# Refining a minibinder against a CRP/FNR family regulator

The target is an anaerobic regulatory protein of the CRP/FNR family of transcriptional regulators. The site follows a helical surface rich in methionine and other nonpolar residues, bordered by strands, loops and charged side chains.

Target sequence: MPCVDFQSCFSVWSRLTPEQQNRMLEQLQERQVKKGTVLHNGSEDCTGLLLIKSGQFRAYILSKEGREITIYRLFDRDLCLFSASCVMRSIQFDVTVKAEKDTEFWVIPAEVYQQLMEQSAAVANYTNEIMSARFSEVMWLMEQVMWKSMDRRVAAFLLEESVIESTSRLNITHETIANHLGTHREVVTRMLRYFQGEGMVKLSRGVIELLDEQKLTALRNT

Starting minibinder, 63 residues: MEKKTFKTLAELHNYFLKLLKSFIDRGVDYAMSEMTIKDNKLFVLLKSYKDGKKKEQLYEVEQ

In silico complex, binder last:
């Protein structure tokens, strides 16, 4: 479905009163930015909420070494909350938001949106749903980023142990593996159960049998 | 278990962004979480693992 005007892009539009709709339209600013433009850089600001018409924003954080770690991407119909600190109770968002493509969007002034949240349960609920989705994405990312690092280390250990012992049937405990990797037994157990679900290993009492060394090798090398 | 309380989900979200950066910078080995809703409050139990040690922290959003 095309997003061609504010009314078609703003999902709660039909739940606003005519007076609220008119106030919104009178105060909206339509903007365009070029690829590479920084929309938000971690500063406390309250320019407004950005509703994307077309294009793409990318929200990311920087590691200590300066590596970009993408948190989420925002597309047409997505509402960007990062330049709306005063609406979010003066919360400074510690992300950088950059246009990944030439992007067209509307700016909803923060004061206008704040009034709508106070006057409309629909707008308040919509905003809460957005925040819930953003939080869930951060939680998922936290697990996924860490999970991939550990999966490579466990796969590498199993392949190396198989060579050392000259067998694909390893008599080794999850605690012993955890000690070798400098991690907790619970983490190793969860990882091995994942590998079993993917057909890479078979787990039995005191035994880990390597079933698919090609998959384990591919995982190690990623 | 000691918990950390936040008034809003946006505050918890921003705090978790700082945690994510910290975990990456410190080389945390693994993290996992469990979310529950009790009495219309959101609870998040975050487990992290570094150098064979486990840390747990419970978070609450009052809403």
């Amino acid at each position: 479905m095309p997003c061609v005007d504010f009314q078609s892009c703003f999902s709660v539009w039909s739940r606003l009163t005519p007076e609220q709709q008119n106030r919104m339209l009178e105060q909206l600013q339509e903007r365009q930015v070029k690829k590479g433009t920084v929309l938000h850089n971690g500063s406390e600001d309250c320019t407004g909420l950005l509703l994307i018409k077309s294009g793409q924003f990318r929200a990311y954080i920087l590691s200590k070494e300066g590596r970009e770690i993408t948190i989420y991407r925002l597309f047409d119909r997505d509402l960007c909350l990062f330049s709306a600190s005063c609406v979010m109770r003066s919360i400074q968002f510690d992300v950088t938001v950059k246009a990944e493509k030439d992007t067209e969007f509307w700016v909803i002034p923060a004061e206008v949106y704040q009034q709508l949240m106070e006057q409309s349960a629909a707008v308040a609920n919509y905003t809460n749903e957005i925040m819930s989705a953003r939080f869930s994405e951060v939680m998922w990312l936290m697990e996924q980023v860490m999970w991939k690092s550990m999966d490579r280390r466990v796969a590498a250990f199993l392949l190396e142990e198989s060579v050392i012992e000259s067998t694909s049937r390893l008599n080794i405990t999850h605690e012993t593996i955890a000690n070798h990797l400098g991690t907790h037994r619970e983490v190793v157990t969860r990882m091995l159960r994942y590998f079993q679900g993917e057909g890479m290993v078979k787990l039995s009492r005191g035994v880990i049998e390597l079933l698919d060394e090609q998959k384990l090798t591919a995982l190690r090398n990623t | 278990m000691e918990k950390k309380t936040f008034k809003t989900l946006a505050e918890l979200h921003n705090y978790f962004l700082k945690l994510l950066k910290s975990f990456i910078d410190r080389g945390v080995d693994y993290a996992m979480s469990e979310m529950t809703i009790k009495d219309n409050k959101l609870f998040v139990l975050l487990k992290s693992y570094k150098d064979g040690k486990k840390k747990e922290q419970l978070y609450e959003v009052e809403q």

Every structure and binding effect described here is computed, not measured. Each variant is built on and compared with the reference, the best design so far, which is initially the starting minibinder. Mutations are always in the binder.

## 1. Leu17Met and Leu19Phe

With Leu17Met and Leu19Phe, computed binding drops sharply. In the reference helix, Leu17 rests against target Ile71, Val95 and Val138, while binder Leu19 only grazes the target. The variant cannot be placed reliably, so disruption at the more engaged position 17 is only a suspicion.

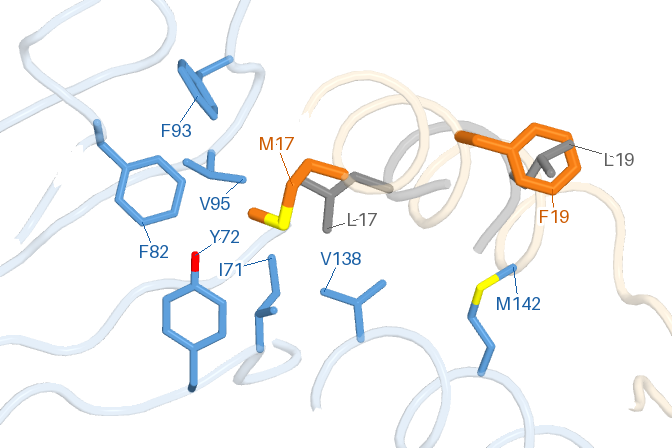
Leu17Met and Leu19Phe near target Ile71, Val95, Val138 and Met142, with old side chains gray, new ones orange and target residues blue. These views use one predicted model apiece and draw its polar contacts as dashes; the text counts only contacts that most of the models share.

## 2. Leu12Ala and Leu20Phe

The predicted effect of Leu12Ala with Leu20Phe is neutral. The smaller Ala12 still touches target Phe135. Binder Phe20 keeps leucine's contacts with target Ile61, Leu141 and Met142 and adds Ile71 and Val145. Both helix positions may tolerate a size change, or the effects may cancel. Neither mutation is kept.

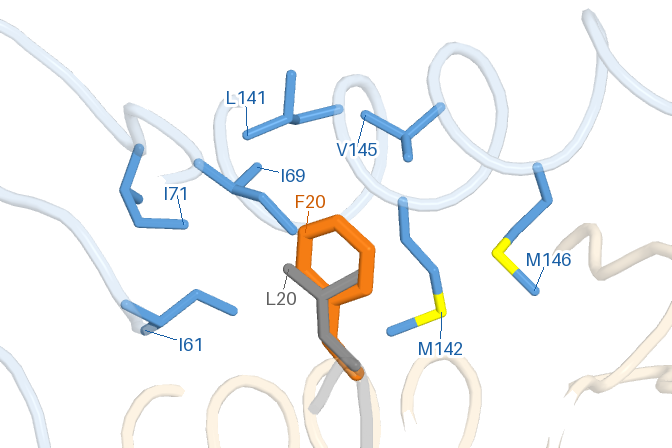
Leu20Phe among target Ile61, Ile71, Leu141, Met142 and Val145.

## 3. Lys21Gly and Asp25Tyr

The Lys21Gly, Asp25Tyr variant underperforms badly in silico. The original residues hydrogen-bond to the target backbone at Leu62 and Lys64, respectively. No dependable complex emerges, but glycine could loosen the helix, and tyrosine could be too bulky for this polar edge.

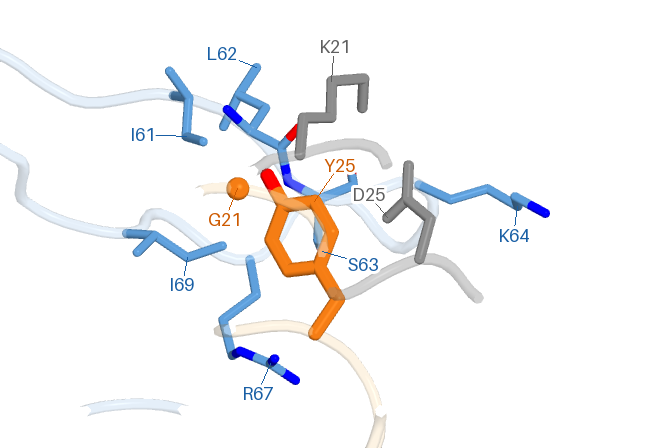
Lys21Gly and Asp25Tyr overlaid on the reference pose, near target Leu62, Ser63 and Lys64.

## 4. Leu20Ile and Asp25Asn

Leu20Ile with Asp25Asn leaves computed binding about level, and the reference stands. Ile20 keeps target Leu141 and Met142 but loses Ile61. Asn25 removes a negative charge near target Glu65, but gives up the hydrogen bond to target Lys64. Relief of repulsion may offset the lost contacts.

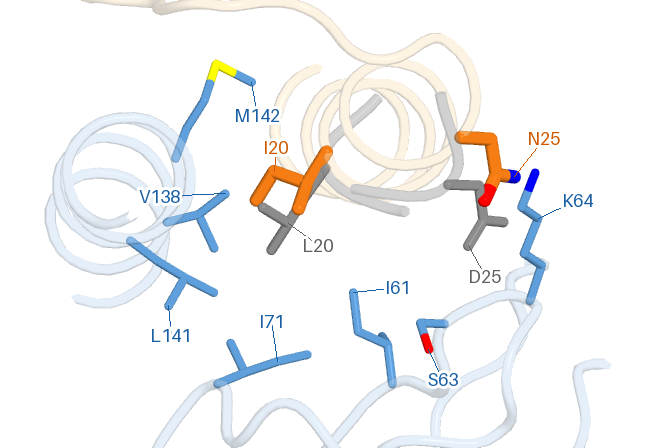
Leu20Ile and Asp25Asn beside target Ile61, Lys64, Leu141 and Met142.

## 5. His13Tyr and Asp29Ile

Combining His13Tyr and Asp29Ile has a strongly negative predicted effect. Binder His13 hydrogen-bonds to target Tyr72 amid Met131, Arg134 and Phe135, whereas binder Asp29, on a strand, is peripheral. The larger tyrosine may not fit the histidine's niche, though the variant's placement is too uncertain to tell.

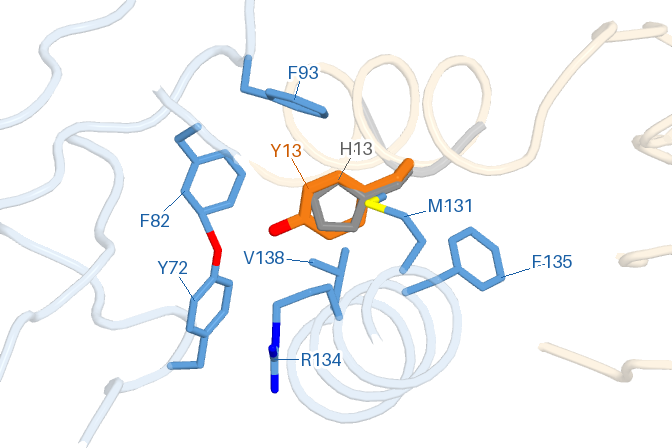
His13Tyr with target Tyr72, Met131, Arg134 and Phe135.

## 6. Leu20Met and Tyr30Asn

A design carrying Leu20Met and Tyr30Asn is expected to be a weaker binder. Met20 exchanges target Ile61 for Ile71. On the binder strand, Tyr30 lies against target Trp147 and Val187 and hydrogen-bonds to Arg190; the short asparagine reaches only Trp147. Since position 20 appears tolerant of other nonpolar residues, the missing ring is the likelier cause.

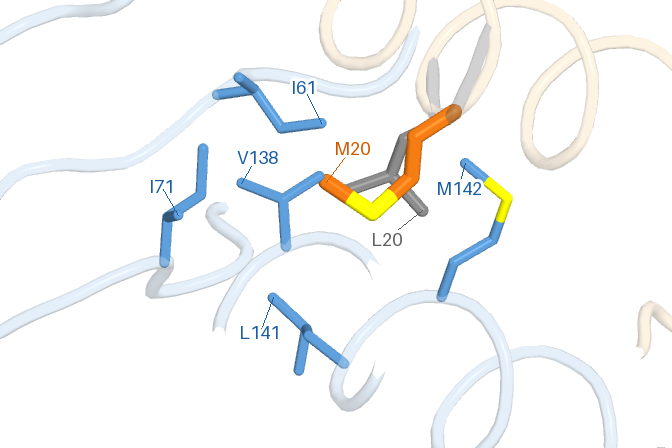
Leu20Met beside target Ile61, Ile71, Leu141 and Met142.

## 7. Asn14Asp and Phe16Leu

Under Asn14Asp and Phe16Leu, computed binding goes down. Asn14 hydrogen-bonds to the target loop backbone at Gln92 and Asp94; aspartate bonds to Gln92 and Phe93, bringing negative charge to an already acidic loop. Binder Leu16 keeps target Phe135 but loses Met139. Either charge or reduced nonpolar coverage could be responsible.

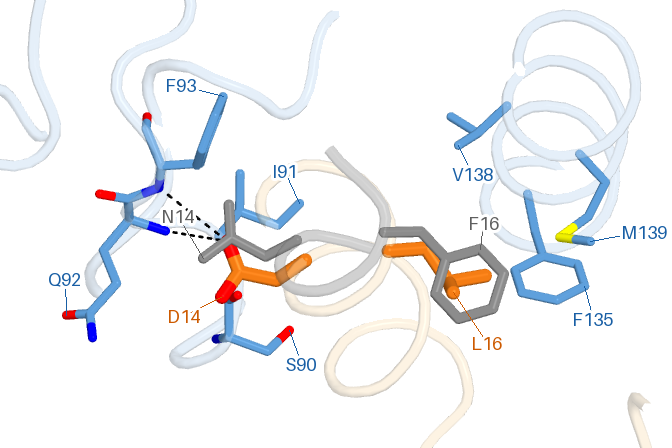
Asn14Asp and Phe16Leu near target Gln92, Phe93, Phe135 and Met139.

## 8. Leu17Gln and Leu46Phe

Leu17Gln paired with Leu46Phe underperforms by a wide margin in silico, leaving no trustworthy binding geometry. Glutamine would put an amide among target Ile71, Val95 and Val138, whose side chains cannot hydrogen-bond to it. Enlarging binder Leu46, a strand residue touching target Met142, may also contribute.

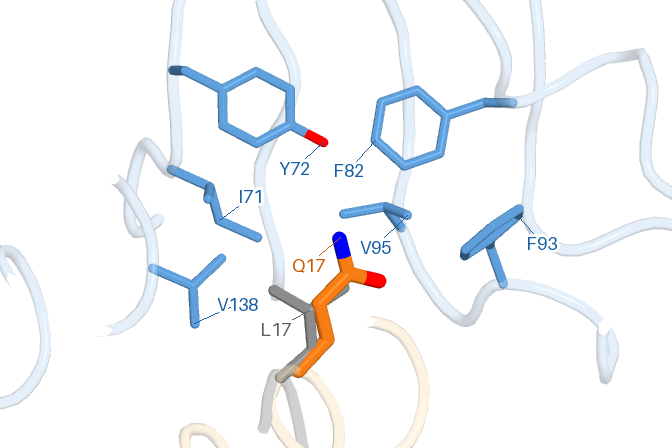
Leu17Gln among target Ile71, Val95 and Val138.

## 9. Tyr49Ala and Gly52Leu

Tyr49Ala and Gly52Leu yield what is expected to be a much weaker binder. Tyr49 covers target His184 and Val187 and hydrogen-bonds to Glu186, a role alanine cannot fill. Binder Gly52 sits in a loop that may lack room for leucine. Without a reliable model of this complex, both explanations remain open.

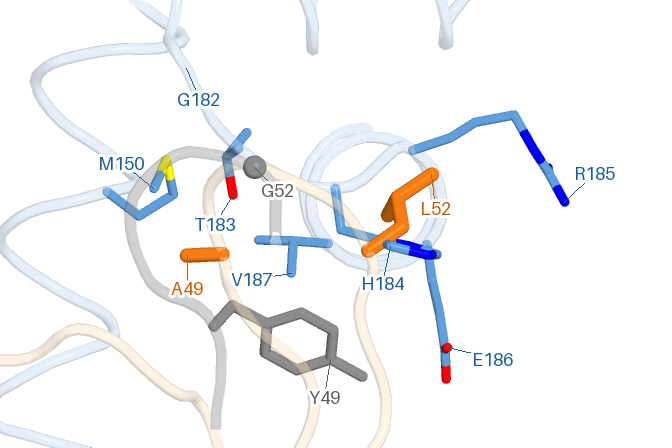
Tyr49Ala and Gly52Leu overlaid on the reference pose, near target Gly182, His184, Glu186 and Val187.

## 10. Leu17Ile and Ala31Val

With Leu17Ile and Ala31Val, computed binding goes up, and this variant becomes the reference. Ile17 preserves leucine's contacts with target Ile71, Val95 and Val138. On the binder strand, Val31 keeps alanine's contact with target Met142 and extends to Met146, which binder Val28 releases. A closer fit against these methionines is plausible, but neither mutation is tested alone.

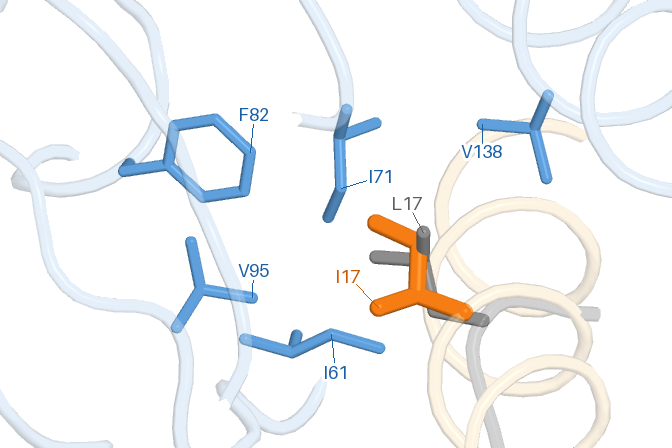
Leu17Ile among target Ile71, Val95 and Val138.

## 11. Asp29Met and Val31Lys

The predicted effect of Asp29Met with Val31Lys is strongly negative. Met29 loses aspartate's contact with target Met150, and binder Lys31 retains target Met146 but loses Met142. Placing a charge against this nonpolar patch is probably costly, although position 29 may share the blame.

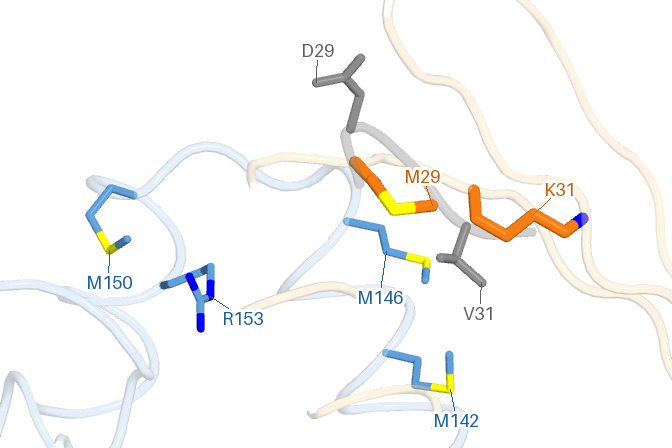
Asp29Met and Val31Lys near target Met142, Met146, Met150 and Arg153.

## 12. Ser33Ile and Met35Pro

The Ser33Ile, Met35Pro variant outperforms the reference in silico, so both strand mutations are carried forward. Ile33 gives up serine's side-chain hydrogen bond to target Glu143, keeps the backbone one, and settles against target Met139 and Met142. Binder Pro35 retains target Met139 but loses Phe135. Added nonpolar burial may outweigh these losses; proline's rigidity could matter too.

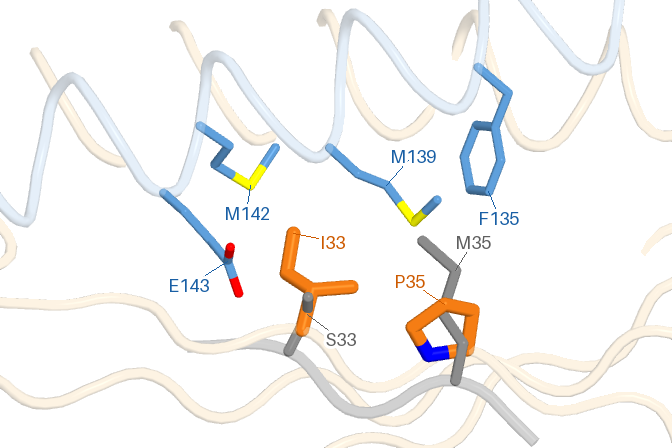
Ser33Ile and Met35Pro beside target Phe135, Met139, Met142 and Glu143.

## 13. His13Lys and Leu19Arg

After His13Lys and Leu19Arg, computed binding falls steeply, and the binder has no well-defined position. Leu19 hardly engages the target, so suspicion again falls on position 13. A flexible, charged lysine seems a poor replacement for a compact ring that bonds to target Tyr72 between Phe82 and Phe135.

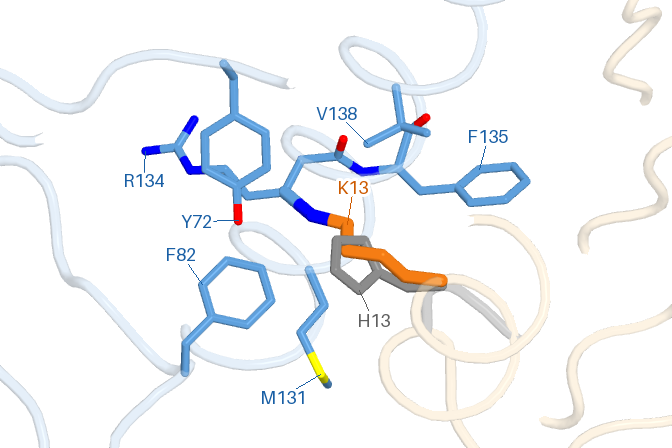
His13Lys with target Tyr72, Phe82, Arg134 and Phe135.

## 14. Lys18His and Lys54Arg

Lys18His plus Lys54Arg performs much like the reference in silico and is not adopted. Helix residue 18, marginal in the reference, gains a hydrogen bond to target Asp94. Binder Arg54 preserves the salt bridge to target Glu186 but loses a backbone hydrogen bond to His184. Gain and loss may balance.

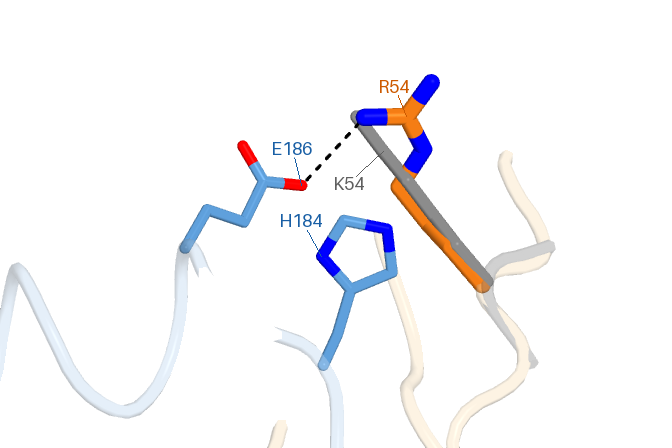
Lys54Arg beside target His184 and Glu186.

## 15. Leu9Trp and Asn14Gln

Leu9Trp and Asn14Gln together are expected to make a far weaker binder. Trp9 meets the same target residues as leucine: Met131, Ser132 and Phe135. Binder Asn14, which in the current reference hydrogen-bonds to target Ser90, gives way to a glutamine bonded to the backbone of target Gln92. Binder Ile17 also loses target Val138, suggesting that the larger side chains unseat the helix.

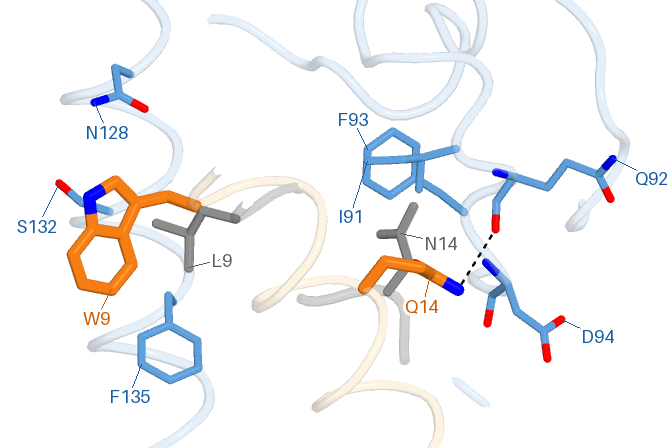
Leu9Trp and Asn14Gln near target Ile91, Gln92, Ser132 and Phe135.

## 16. Asn14Gln and Leu46Met

For Asn14Gln with Leu46Met, the predicted effect is negative. Gln14 trades target Ser90 for broader contact from Ile91 to Asp94, and binder Met46 engages target Met142 more than leucine does. However, binder Val31 loses that methionine, and binder Ile17 again loses target Val138. The recurrence suggests that glutamine gains loop contacts at the expense of helix packing.

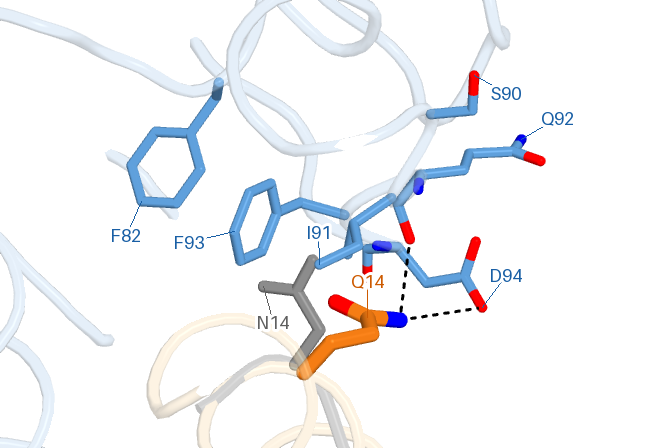
Asn14Gln beside target Ser90, Ile91, Gln92, Phe93 and Asp94.

## The resulting design

The best design is variant 12, which carries Leu17Ile, Ala31Val, Ser33Ile and Met35Pro. It far outperforms the start in silico, and its interface is predicted with confidence.

Final sequence: MEKKTFKTLAELHNYFIKLLKSFIDRGVDYVMIEPTIKDNKLFVLLKSYKDGKKKEQLYEVEQ

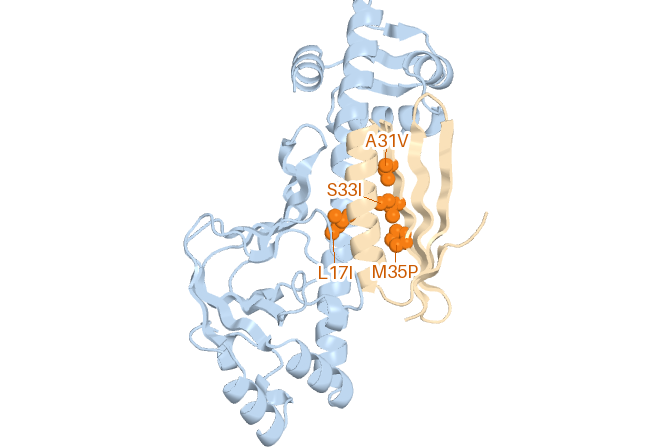
The final complex, with the target pale blue, the binder pale orange and side chains that differ from the start as orange spheres.

## What this target wants from a binder

Because mutations come in pairs, preferences at single positions are inferences. Along the binder helix, the predictions favor histidine at 13 facing target Tyr72, asparagine at 14, phenylalanine at 16, and a branched nonpolar residue at 17. Position 20 appears to accept leucine, isoleucine or phenylalanine.

On the binder strands, they favor Val31 and Ile33, accompanied by Pro35, covering target Met139, Met142 and Met146. Toward the edges, they favor keeping binder Tyr30 and Tyr49 for combined packing and hydrogen bonding, Lys21 and Gly52 for bonds to the target backbone, and a positive charge at 54 opposite target Glu186.

The predictions disfavor polar or charged side chains at binder positions 17 and 31, replacing His13, lengthening or charging Asn14, and trimming the interface tyrosines. Extra contacts seem of little value when they disturb the central nonpolar packing.